Mutating a minibinder against a Fibrobacteraceae phage tail tube protein

The target is a phage tail tube protein from Fibrobacteraceae.

Target sequence: MSHFATYDHTKVNISINGIAITDFNGDVTIEKQGDDFEVTEGSNGSVERYRMVRKLYTVTLPMMQTSPQINAIEALRVADENTGAGPYPFAITDLNGAYVLMGKGWIKNMGTATKGRAGTARTITLDVKAEIAFEGA

Starting binder: SLIRRLKGFSAEELMRWIRENGLSKTEISDILQNIYALAWDEGDEEAMDNVIQVLLQLAEEARRQ

In silico complex, binder last:
């Protein structure tokens, strides 16, 4: 079962490579990749269930199309593509909700640019390998 | 700068500084993320660990409330 969380972006601090990300047009989503358990069949026909320990997360940032922060994020993606410069430090903290996700981030997808009119989020997707993932109440 | 000075703090010193300055949880988060990014840029693993330790302690305190 995938762990799924949706956060009100006005209550959390988010940064990538030290750049504070604040210009959201929607809620940030964080999804742990893969299931916690996986079932396999042994060579003797037995069925085994193994706990899958995964530290990889998909983070979705629905940003305002007009945000200059998108340009900063795109610069990180281009640098990584051209030179292999990534990963970058990525952080989400919500100390009111006892949530911390920090680790190594890569921009997976810059989303679709929509020119001319605001109103549709530009959904930027990152893969994050967590150094720390803490979820409390 | 303030962030560079705080990067030199131990986890215990960081916790003390945070409590003494009456910071909101949002301000604390912002400062800690900035210290972490600076430490990352400079390869300062000790400072990165100190930030992680402080964040874990603060998150644990929030969970117990």
């Amino acid at each position: 079962m995938s762990h799924f969380a949706t956060y009100d972006h006005t209550k959390v601090n988010i940064s990538i490579n030290g750049i504070a990300i604040t210009d959201f047009n929607g809620d940030v989503t964080i999804e742990k990749q893969g299931d916690d358990f996986e079932v396999t069949e042994g060579s003797n026909g037995s069925v085994e269930r193994y706990r899958m320990v995964r530290k990889l997360y998909t983070v979705t940032l629905p940003m305002m199309q007009t945000s200059p922060q998108i340009n900063a994020i795109e610069a990180l993606r281009v640098a990584d593509e051209n030179t292999g410069a990534g990963p970058y430090p990525f952080a989400i903290t919500d100390l009111n909700g006892a949530y911390v996700l920090m680790g190594k981030g890569w921009i997976k997808n810059m989303g679709t640019a929509t020119k001319g009119r605001a109103g549709t989020a530009r959904t930027i997707t990152l893969d994050v390998k967590a150094e720390i993932a803490f979820e409390g109440a | 700068s303030l962030i560079r000075r705080l990067k030199g703090f131990s986890a215990e010193e960081l916790m003390r500084w945070i409590r003494e300055n009456g910071l909101s949880k949002t301000e604390i988060s912002d400062i800690l993320q900035n210290i972490y990014a600076l430490a990352w840029d400079e390869g300062d693993e000790e400072a990165m660990d100190n930030v992680i330790q402080v964040l874990l302690q603060l998150a644990e305190e929030a969970r117990r409330q």

All structures and effects on binding here are computational predictions, and none is measured.

Step 1 puts asparagine in place of the binder's Thr26 and methionine in place of Asp41, both on helix 3. The Thr26 backbone hydrogen bonds to target Asn13, while Asp41 only grazes target Asn17. The pair ranks worse than the starting design, which remains the template. The variant has no reliable placement on the target, so its contacts cannot explain the result.

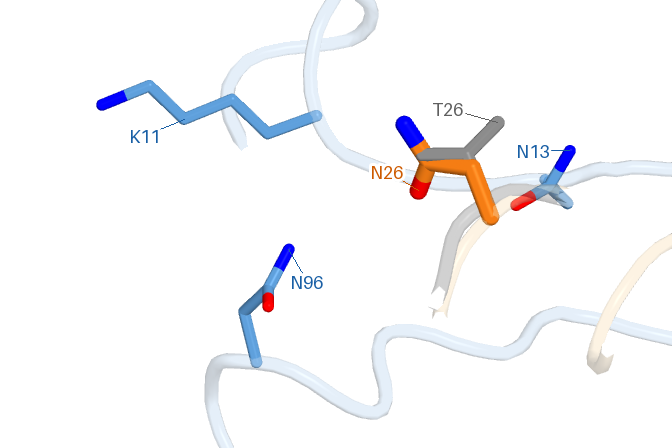
Asparagine (new, orange) in place of Thr26 (old, gray), with target Lys11, Asn13 and Asn96 in blue. These views use one predicted model apiece and draw its polar contacts as dashes; the text counts only contacts that most of the models share.

Step 2 tries phenylalanine in place of Ser29, tryptophan in place of Gln33 and valine in place of Ala59. On helix 3, Ser29 hydrogen bonds to target Thr93, and Gln33 to target Ser15, Thr93 and the Asn13 backbone. Ala59, on helix 4, lies against target Phe134. The change is computed to be unfavorable. The binding mode is uncertain, but large rings probably fit poorly where polar side chains met polar strand residues.

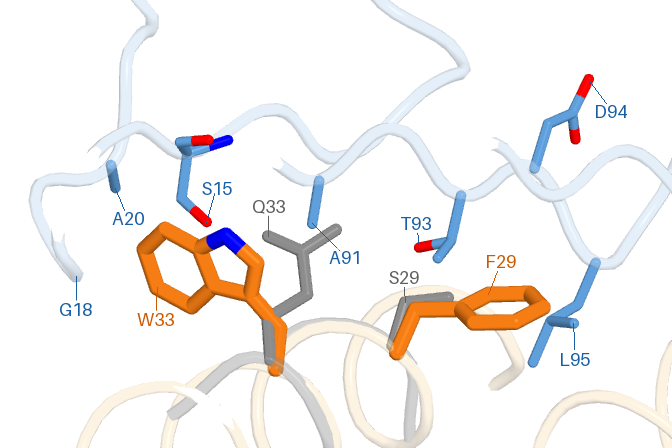
Tryptophan in place of Gln33 and phenylalanine in place of Ser29, overlaid on the template pose near target Ser15, Ala91 and Thr93.

Step 3 has threonine in place of the hydrogen-bonding Gln33 and valine in place of Arg63, a helix 4 residue touching target Gly136. Predicted affinity is lower, and no clear pose emerges. Threonine is polar but may be too short to reach glutamine's partners, though the valine could also be responsible.

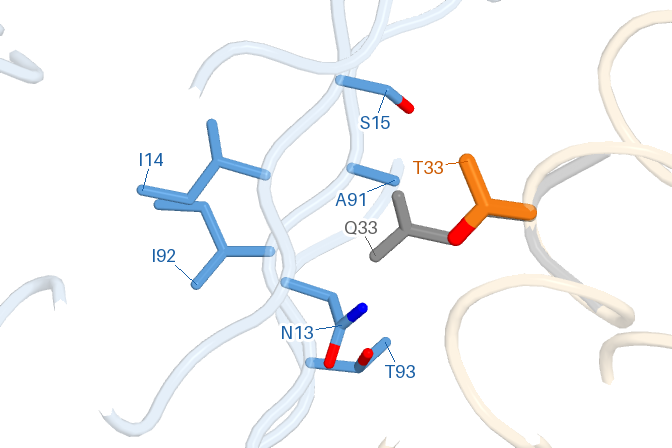
Threonine in place of Gln33, overlaid on the template pose near target Asn13, Ser15 and Thr93.

Step 4 changes helix 3, with glutamine in place of Lys25, leucine in place of Ile28 and tyrosine in place of Trp40. Lys25 and Ile28 rest on the target's Leu95 loop, and Trp40 on target Tyr88, Pro89 and Lys104. This is a poorer predicted binder. The mutations are fairly conservative, and without a dependable pose the cause stays open.

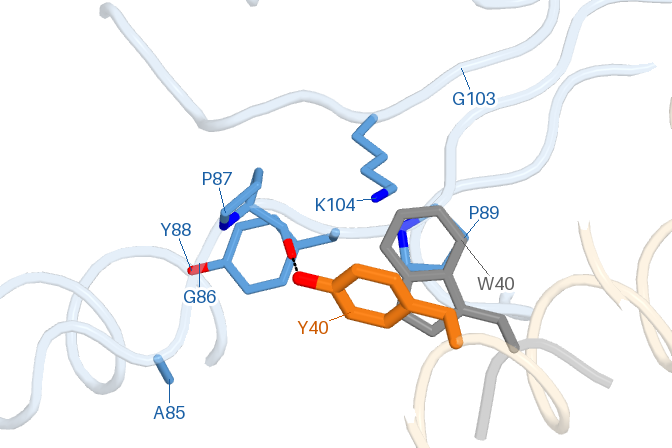
Tyrosine in place of Trp40, beside target Tyr88, Pro89 and Lys104.

Step 5 brings histidine in place of Thr26, serine in place of Asp30 and tyrosine in place of Leu55. The first two sit by target Asn13, while Leu55, on helix 4, packs against target Thr93 and Met102. The variant ranks worse. Its contacts are unresolved, but a rigid ring at position 55 may be hard to accommodate against the target's strands.

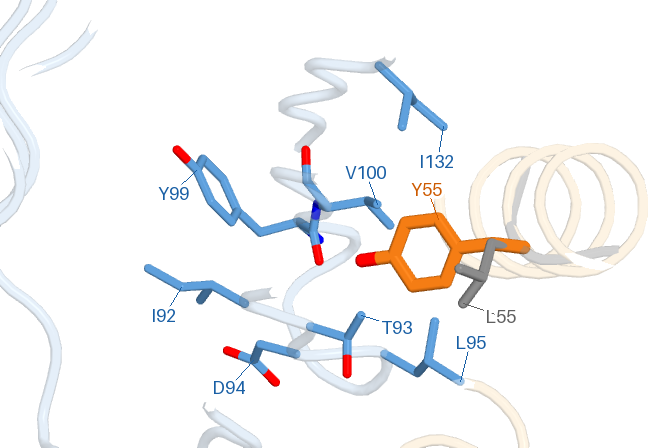
Tyrosine in place of Leu55, overlaid on the template pose near target Thr93, Leu95 and Val100.

Step 6 uses leucine in place of Gln33 and tryptophan in place of Tyr36. Gln33 bridges target Ser15 and Thr93, and Tyr36, a helical turn along, covers target Pro89 and Met102. The result is expected to be a weaker binder, with no settled placement. Leucine's side chain cannot hydrogen bond, which plausibly contributes.

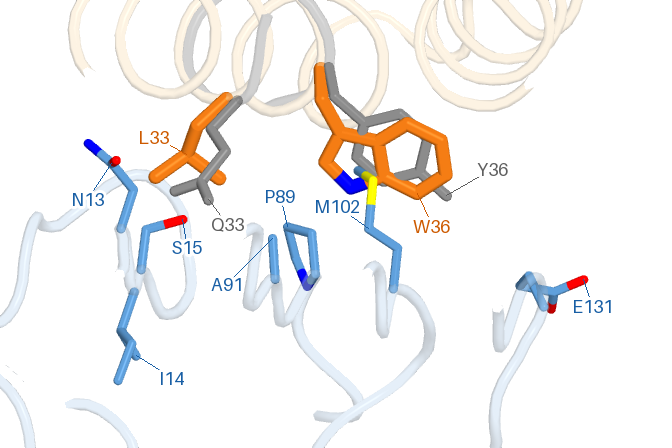
Leucine in place of Gln33 and tryptophan in place of Tyr36, overlaid on the template pose near target Ser15, Pro89 and Met102.

Step 7 puts arginine in place of Lys25, methionine in place of Asn34 and glycine in place of Ala37. Lys25 lies along target Leu95 and Asn96, and the other two just brush target Gly18. The set is computed to be unfavorable. There is no trustworthy pose to inspect, though glycine's flexibility could loosen helix 3.

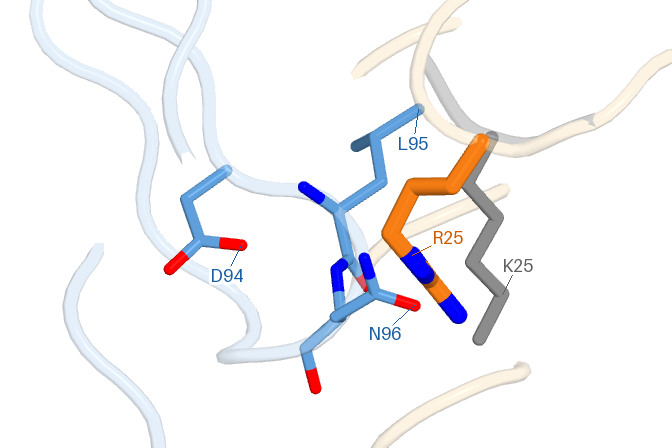
Arginine in place of Lys25, overlaid on the template pose near target Asp94, Leu95 and Asn96.

Step 8 combines phenylalanine in place of Ser29, proline in place of Ala37 and valine in place of Ala62. Ser29 bonds to target Thr93, Ala37 skims target Gly18, and Ala62, on helix 4, meets target Ala98. Predicted affinity is lower, and the docking is uncertain. Proline may distort helix 3, and phenylalanine lacks the hydroxyl that serine offers the target.

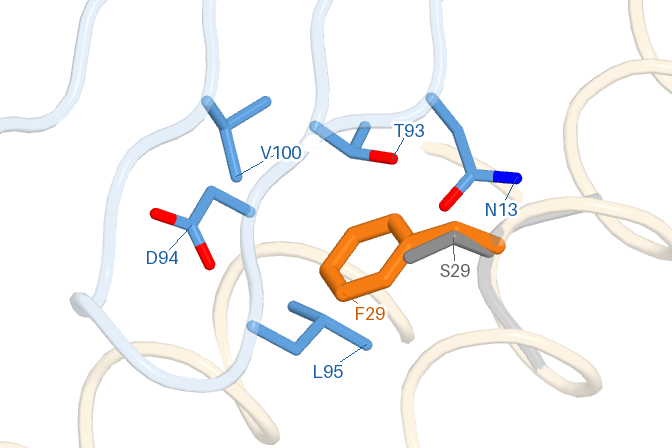
Phenylalanine in place of Ser29, overlaid on the template pose near target Asn13, Thr93 and Leu95.

Step 9 tries glutamine in place of Asn21 and methionine in place of Ile52. Asn21, on helix 2, has no consistent target contact, while Ile52, on helix 4, touches target Ile132. This ranks far better and becomes the template. Met52 reaches target Met102 as well as Ile132, and Gln21 stays off the interface. Elsewhere, binder Glu60 gains contact with target Phe134 and binder Ile28 loses target Leu95. A longer, flexible side chain probably suits this hydrophobic patch, although neither mutation is tested alone.

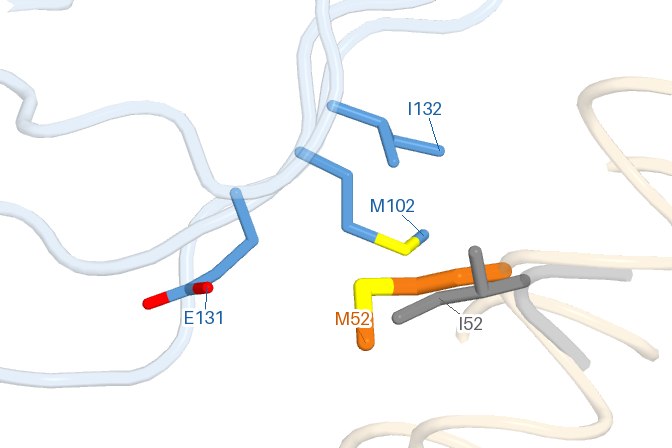
Methionine in place of Ile52, beside target Met102, Glu131 and Ile132.

Step 10 has tyrosine in place of Lys25, which contacts target Leu95 and Asn96, and leucine in place of Gln33, which bonds to target Asn13, Ser15 and Thr93. Predicted affinity is much lower. Tyr25 keeps the loop contacts, and Leu33 still touches target Asn13 and Thr93, but glutamine's hydrogen bonds are gone. Covering polar groups without giving them a partner is the likely cost.

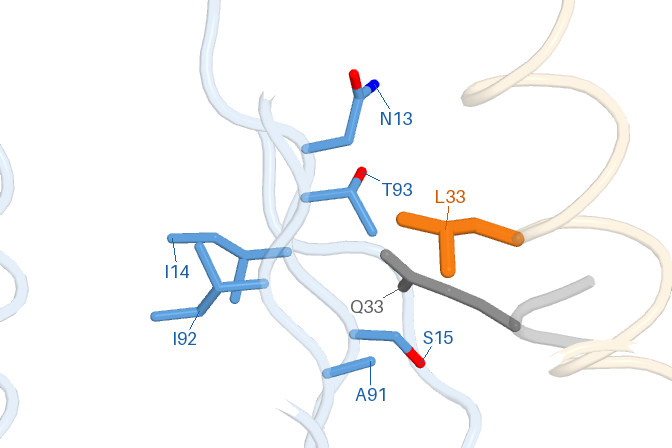
Leucine in place of Gln33, beside target Asn13, Ser15 and Thr93.

Step 11 puts tyrosine in place of Ala59 and tryptophan in place of Ala62. Both alanines face target Ala98, and Ala59 also meets target Phe134. The variant is expected to be a much weaker binder and cannot be placed reliably. Helix 4 may lie too close to the target here to leave room for rings.

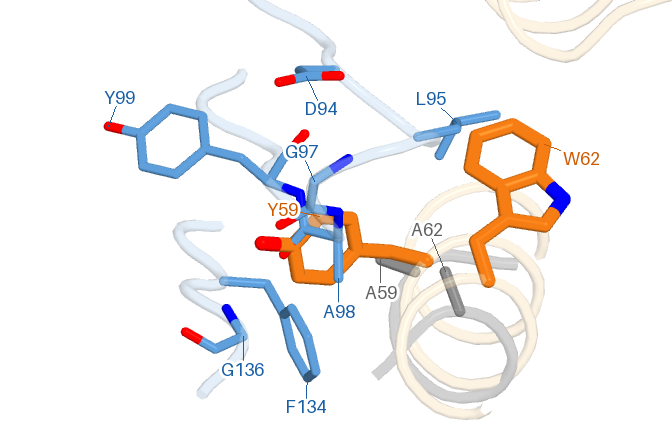
Tyrosine in place of Ala59 and tryptophan in place of Ala62, overlaid on the template pose near target Ala98 and Phe134.

Step 12 brings glycine in place of Thr26, tyrosine in place of Leu56 and phenylalanine in place of Ala59. In this template Thr26 only grazes target Lys11 and Asn13, Leu56 packs against target Ile132 and Phe134, and Ala59 shares that phenylalanine. The combination is computed to be strongly unfavorable. The pose is undetermined, but crowding around target Phe134 is a reasonable guess.

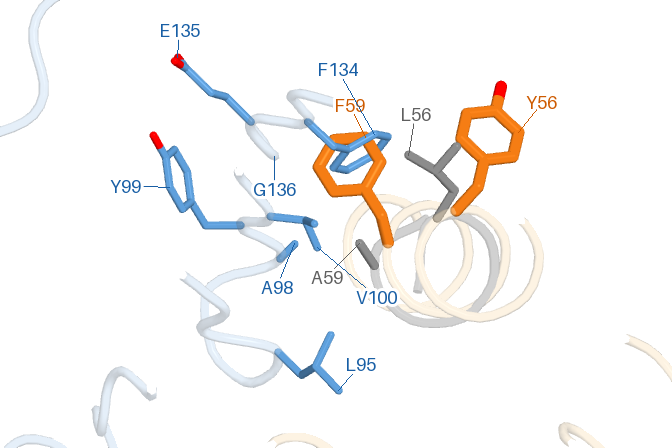
Phenylalanine in place of Ala59 and tyrosine in place of Leu56, overlaid on the template pose near target Ala98, Val100 and Phe134.

Step 13 uses leucine in place of Met15, serine in place of Thr26 and phenylalanine in place of Trp40. Met15 sits on helix 2 without steady target contact, Thr26 lightly touches target Lys11 and Asn13, and Trp40 covers target Tyr88, Pro89 and Lys104. This is a better predicted binder, and all three mutations enter the template.

Ser26 hydrogen bonds to target Asn13 through both backbone and side chain, and Phe40 keeps tryptophan's partners with a smaller ring. Binder Asp30 gains a hydrogen bond to target Asn13, and binder Tyr36 to the target's Gly103 backbone. Binder Ile28 regains target Leu95, while Met52 loses target Met102. Helix 3 seems better seated, though the credit cannot be divided.

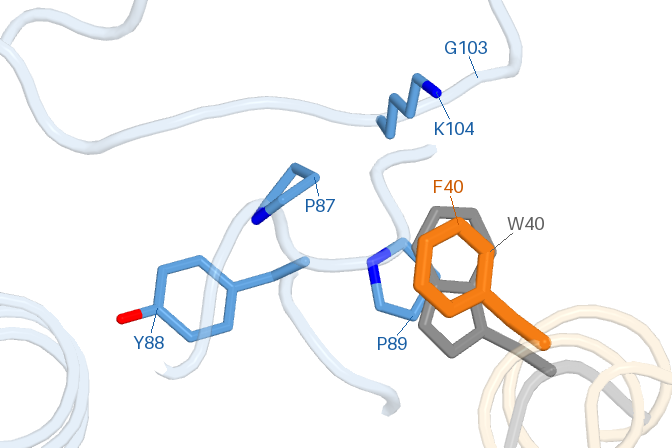
Phenylalanine in place of Trp40, beside target Tyr88, Pro89 and Lys104.

Step 14 tries arginine in place of Leu56, which lies on target Ile132 and Phe134, and asparagine in place of Arg63, which lies on target Phe134 and Gly136. The pair ranks worse. Arg56 retains target Ile132, while Asn63 touches target Ala98 and Gly136 and bonds to the Ala137 backbone. Neither holds target Phe134, and binder Val51 loses target Met102, so lost nonpolar packing probably outweighs the new hydrogen bond.

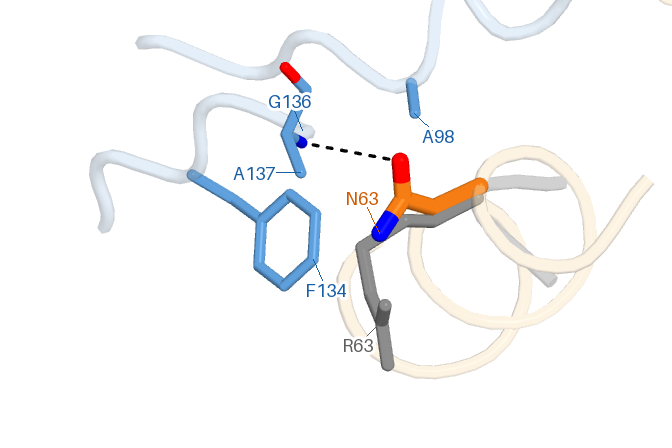
Asparagine in place of Arg63, beside target Ala98, Phe134, Gly136 and Ala137.

Step 15 has threonine in place of Ser26 and glutamate in place of Gln33. Ser26 bonds to target Asn13, and Gln33 to the target's Asn13 and Ser15 backbone and its Ser15 and Thr93 side chains. Predicted affinity is lower. Thr26 hardly reaches target Asn13, and Glu33 keeps the side-chain bonds but loses those to the backbone. Glutamate lacks the amide's hydrogen bond donor, which may matter alongside the loss at position 26.

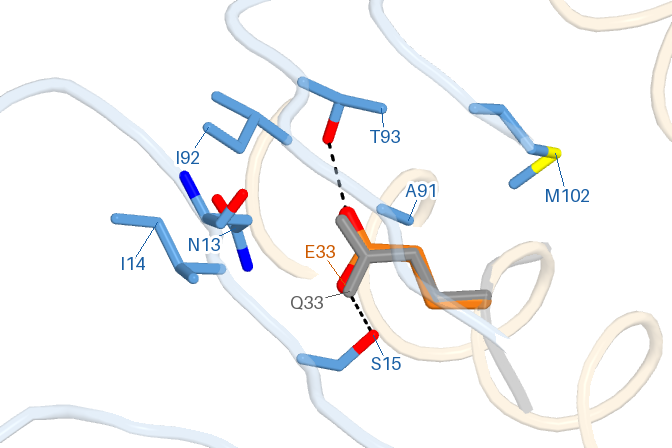
Glutamate in place of Gln33, beside target Asn13, Ser15, Ala91 and Thr93.

Step 16 combines leucine in place of Ser26, lysine in place of Gln33 and tryptophan in place of Glu60. The first two belong to the polar network around target Asn13, and Glu60 leans on target Phe134. The variant is a far poorer predicted binder, with no credible pose. Neither leucine nor lysine can both donate and accept side-chain hydrogen bonds, so the network probably suffers.

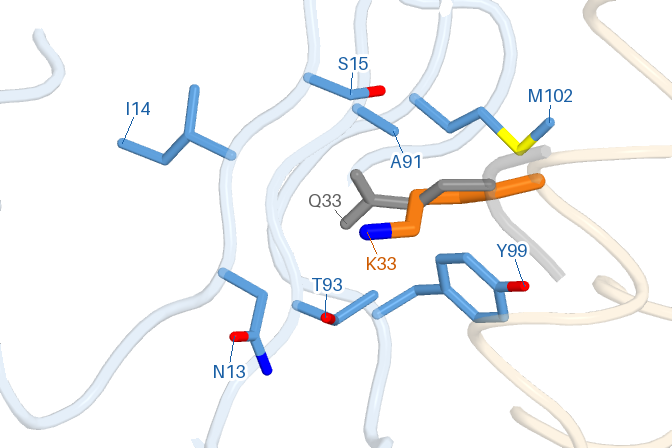
Lysine in place of Gln33, beside target Asn13, Ser15 and Thr93.

Step 17 puts leucine in place of Ala37, tryptophan in place of Leu55 and tyrosine in place of Leu56. Ala37 skims target Asn17, Gly18 and Pro89, Leu55 contacts target Thr93, Val100 and Met102, and Leu56 contacts target Ile132 and Phe134. This ranks far worse. The new contacts are uncertain, but as in steps 5 and 12, aromatics may be too bulky for this stretch of helix 4.

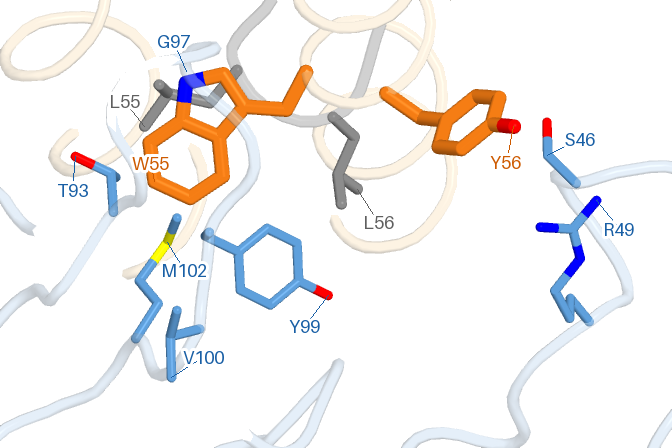
Tryptophan in place of Leu55 and tyrosine in place of Leu56, with target Thr93, Val100 and Met102.

Step 18 brings arginine in place of Tyr36, leucine in place of Asp41 and isoleucine in place of Val51. Tyr36 packs against target Pro89 and Met102 and bonds to the Gly103 backbone, Asp41 grazes target Asn17, and Val51 touches target Met102. Predicted affinity is far lower, and the binding mode is unclear. Trading a ring for a charge over a largely nonpolar patch is one plausible cause.

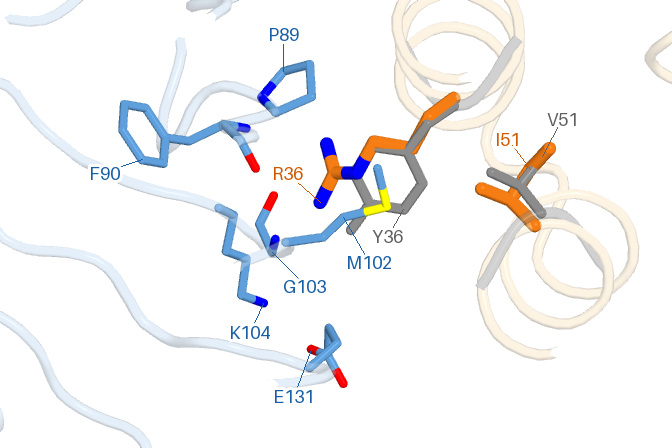
Arginine in place of Tyr36 and isoleucine in place of Val51, overlaid on the template pose near target Pro89, Met102 and Gly103.

Step 19 uses serine in place of Asp30, asparagine in place of Asp41 and methionine in place of Leu55. Asp30 bonds to target Asn13, Asp41 just reaches target Asn17, and Leu55 sits on target Thr93, Val100 and Met102. The change is computed to be favorable, and all three mutations are kept. Asn41 hydrogen bonds to target Asn17 and packs against Pro89, while Met55 adds target Leu95 to leucine's contacts. These gains appear to outweigh Ser30 giving up the bond to target Asn13 and binder Val51 losing target Met102.

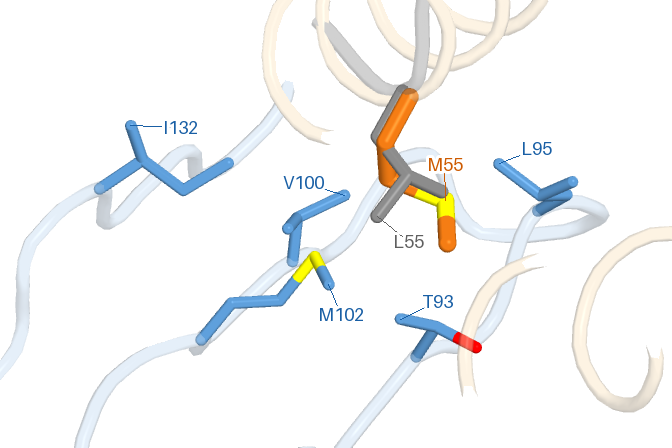
Methionine in place of Leu55, beside target Thr93, Leu95, Val100 and Met102.

The best design overall comes from step 19 and ranks far better than the start. It carries Leu15, Gln21, Ser26, Ser30, Phe40, Asn41, Met52 and Met55.

Final binder: SLIRRLKGFSAEELLRWIREQGLSKSEISSILQNIYALAFNEGDEEAMDNVMQVMLQLAEEARRQ

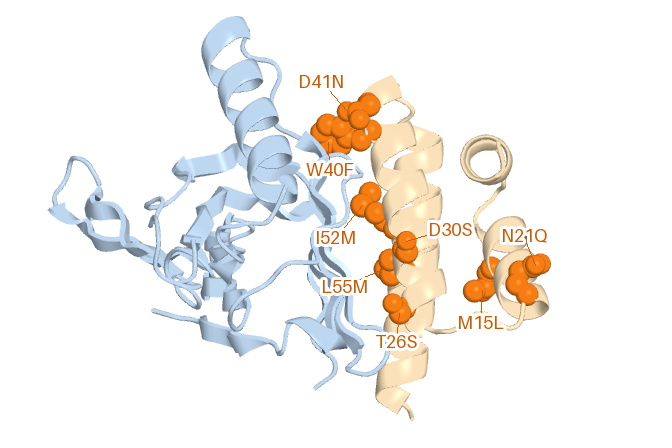
The final complex, with the target pale blue, the binder pale orange and the side chains that differ from the start as orange spheres.

On helix 3, the predictions favor polar side chains facing target Asn13, Ser15 and Thr93: serine at binder positions 26 and 29, and especially glutamine at 33, since every variant that replaces it ranks worse. Further along, they favor the aromatic Tyr36 and Phe40 around target Pro89, and the neutral amide of Asn41 beside target Asn17.

On helix 4, they favor flexible, nonaromatic hydrophobic side chains, with Met52, Met55 and Leu56 covering the target surface formed by Leu95, Val100, Met102, Ile132 and Phe134. They also favor keeping the small alanines at 59 and 62, and the long Glu60 and Arg63 against target Phe134.

The predictions argue against rings at binder positions 29, 55, 56, 59 and 62, arginine at 36 or 56, and helix breakers at 37. Every step changes several residues together, so these preferences are inferences from combinations.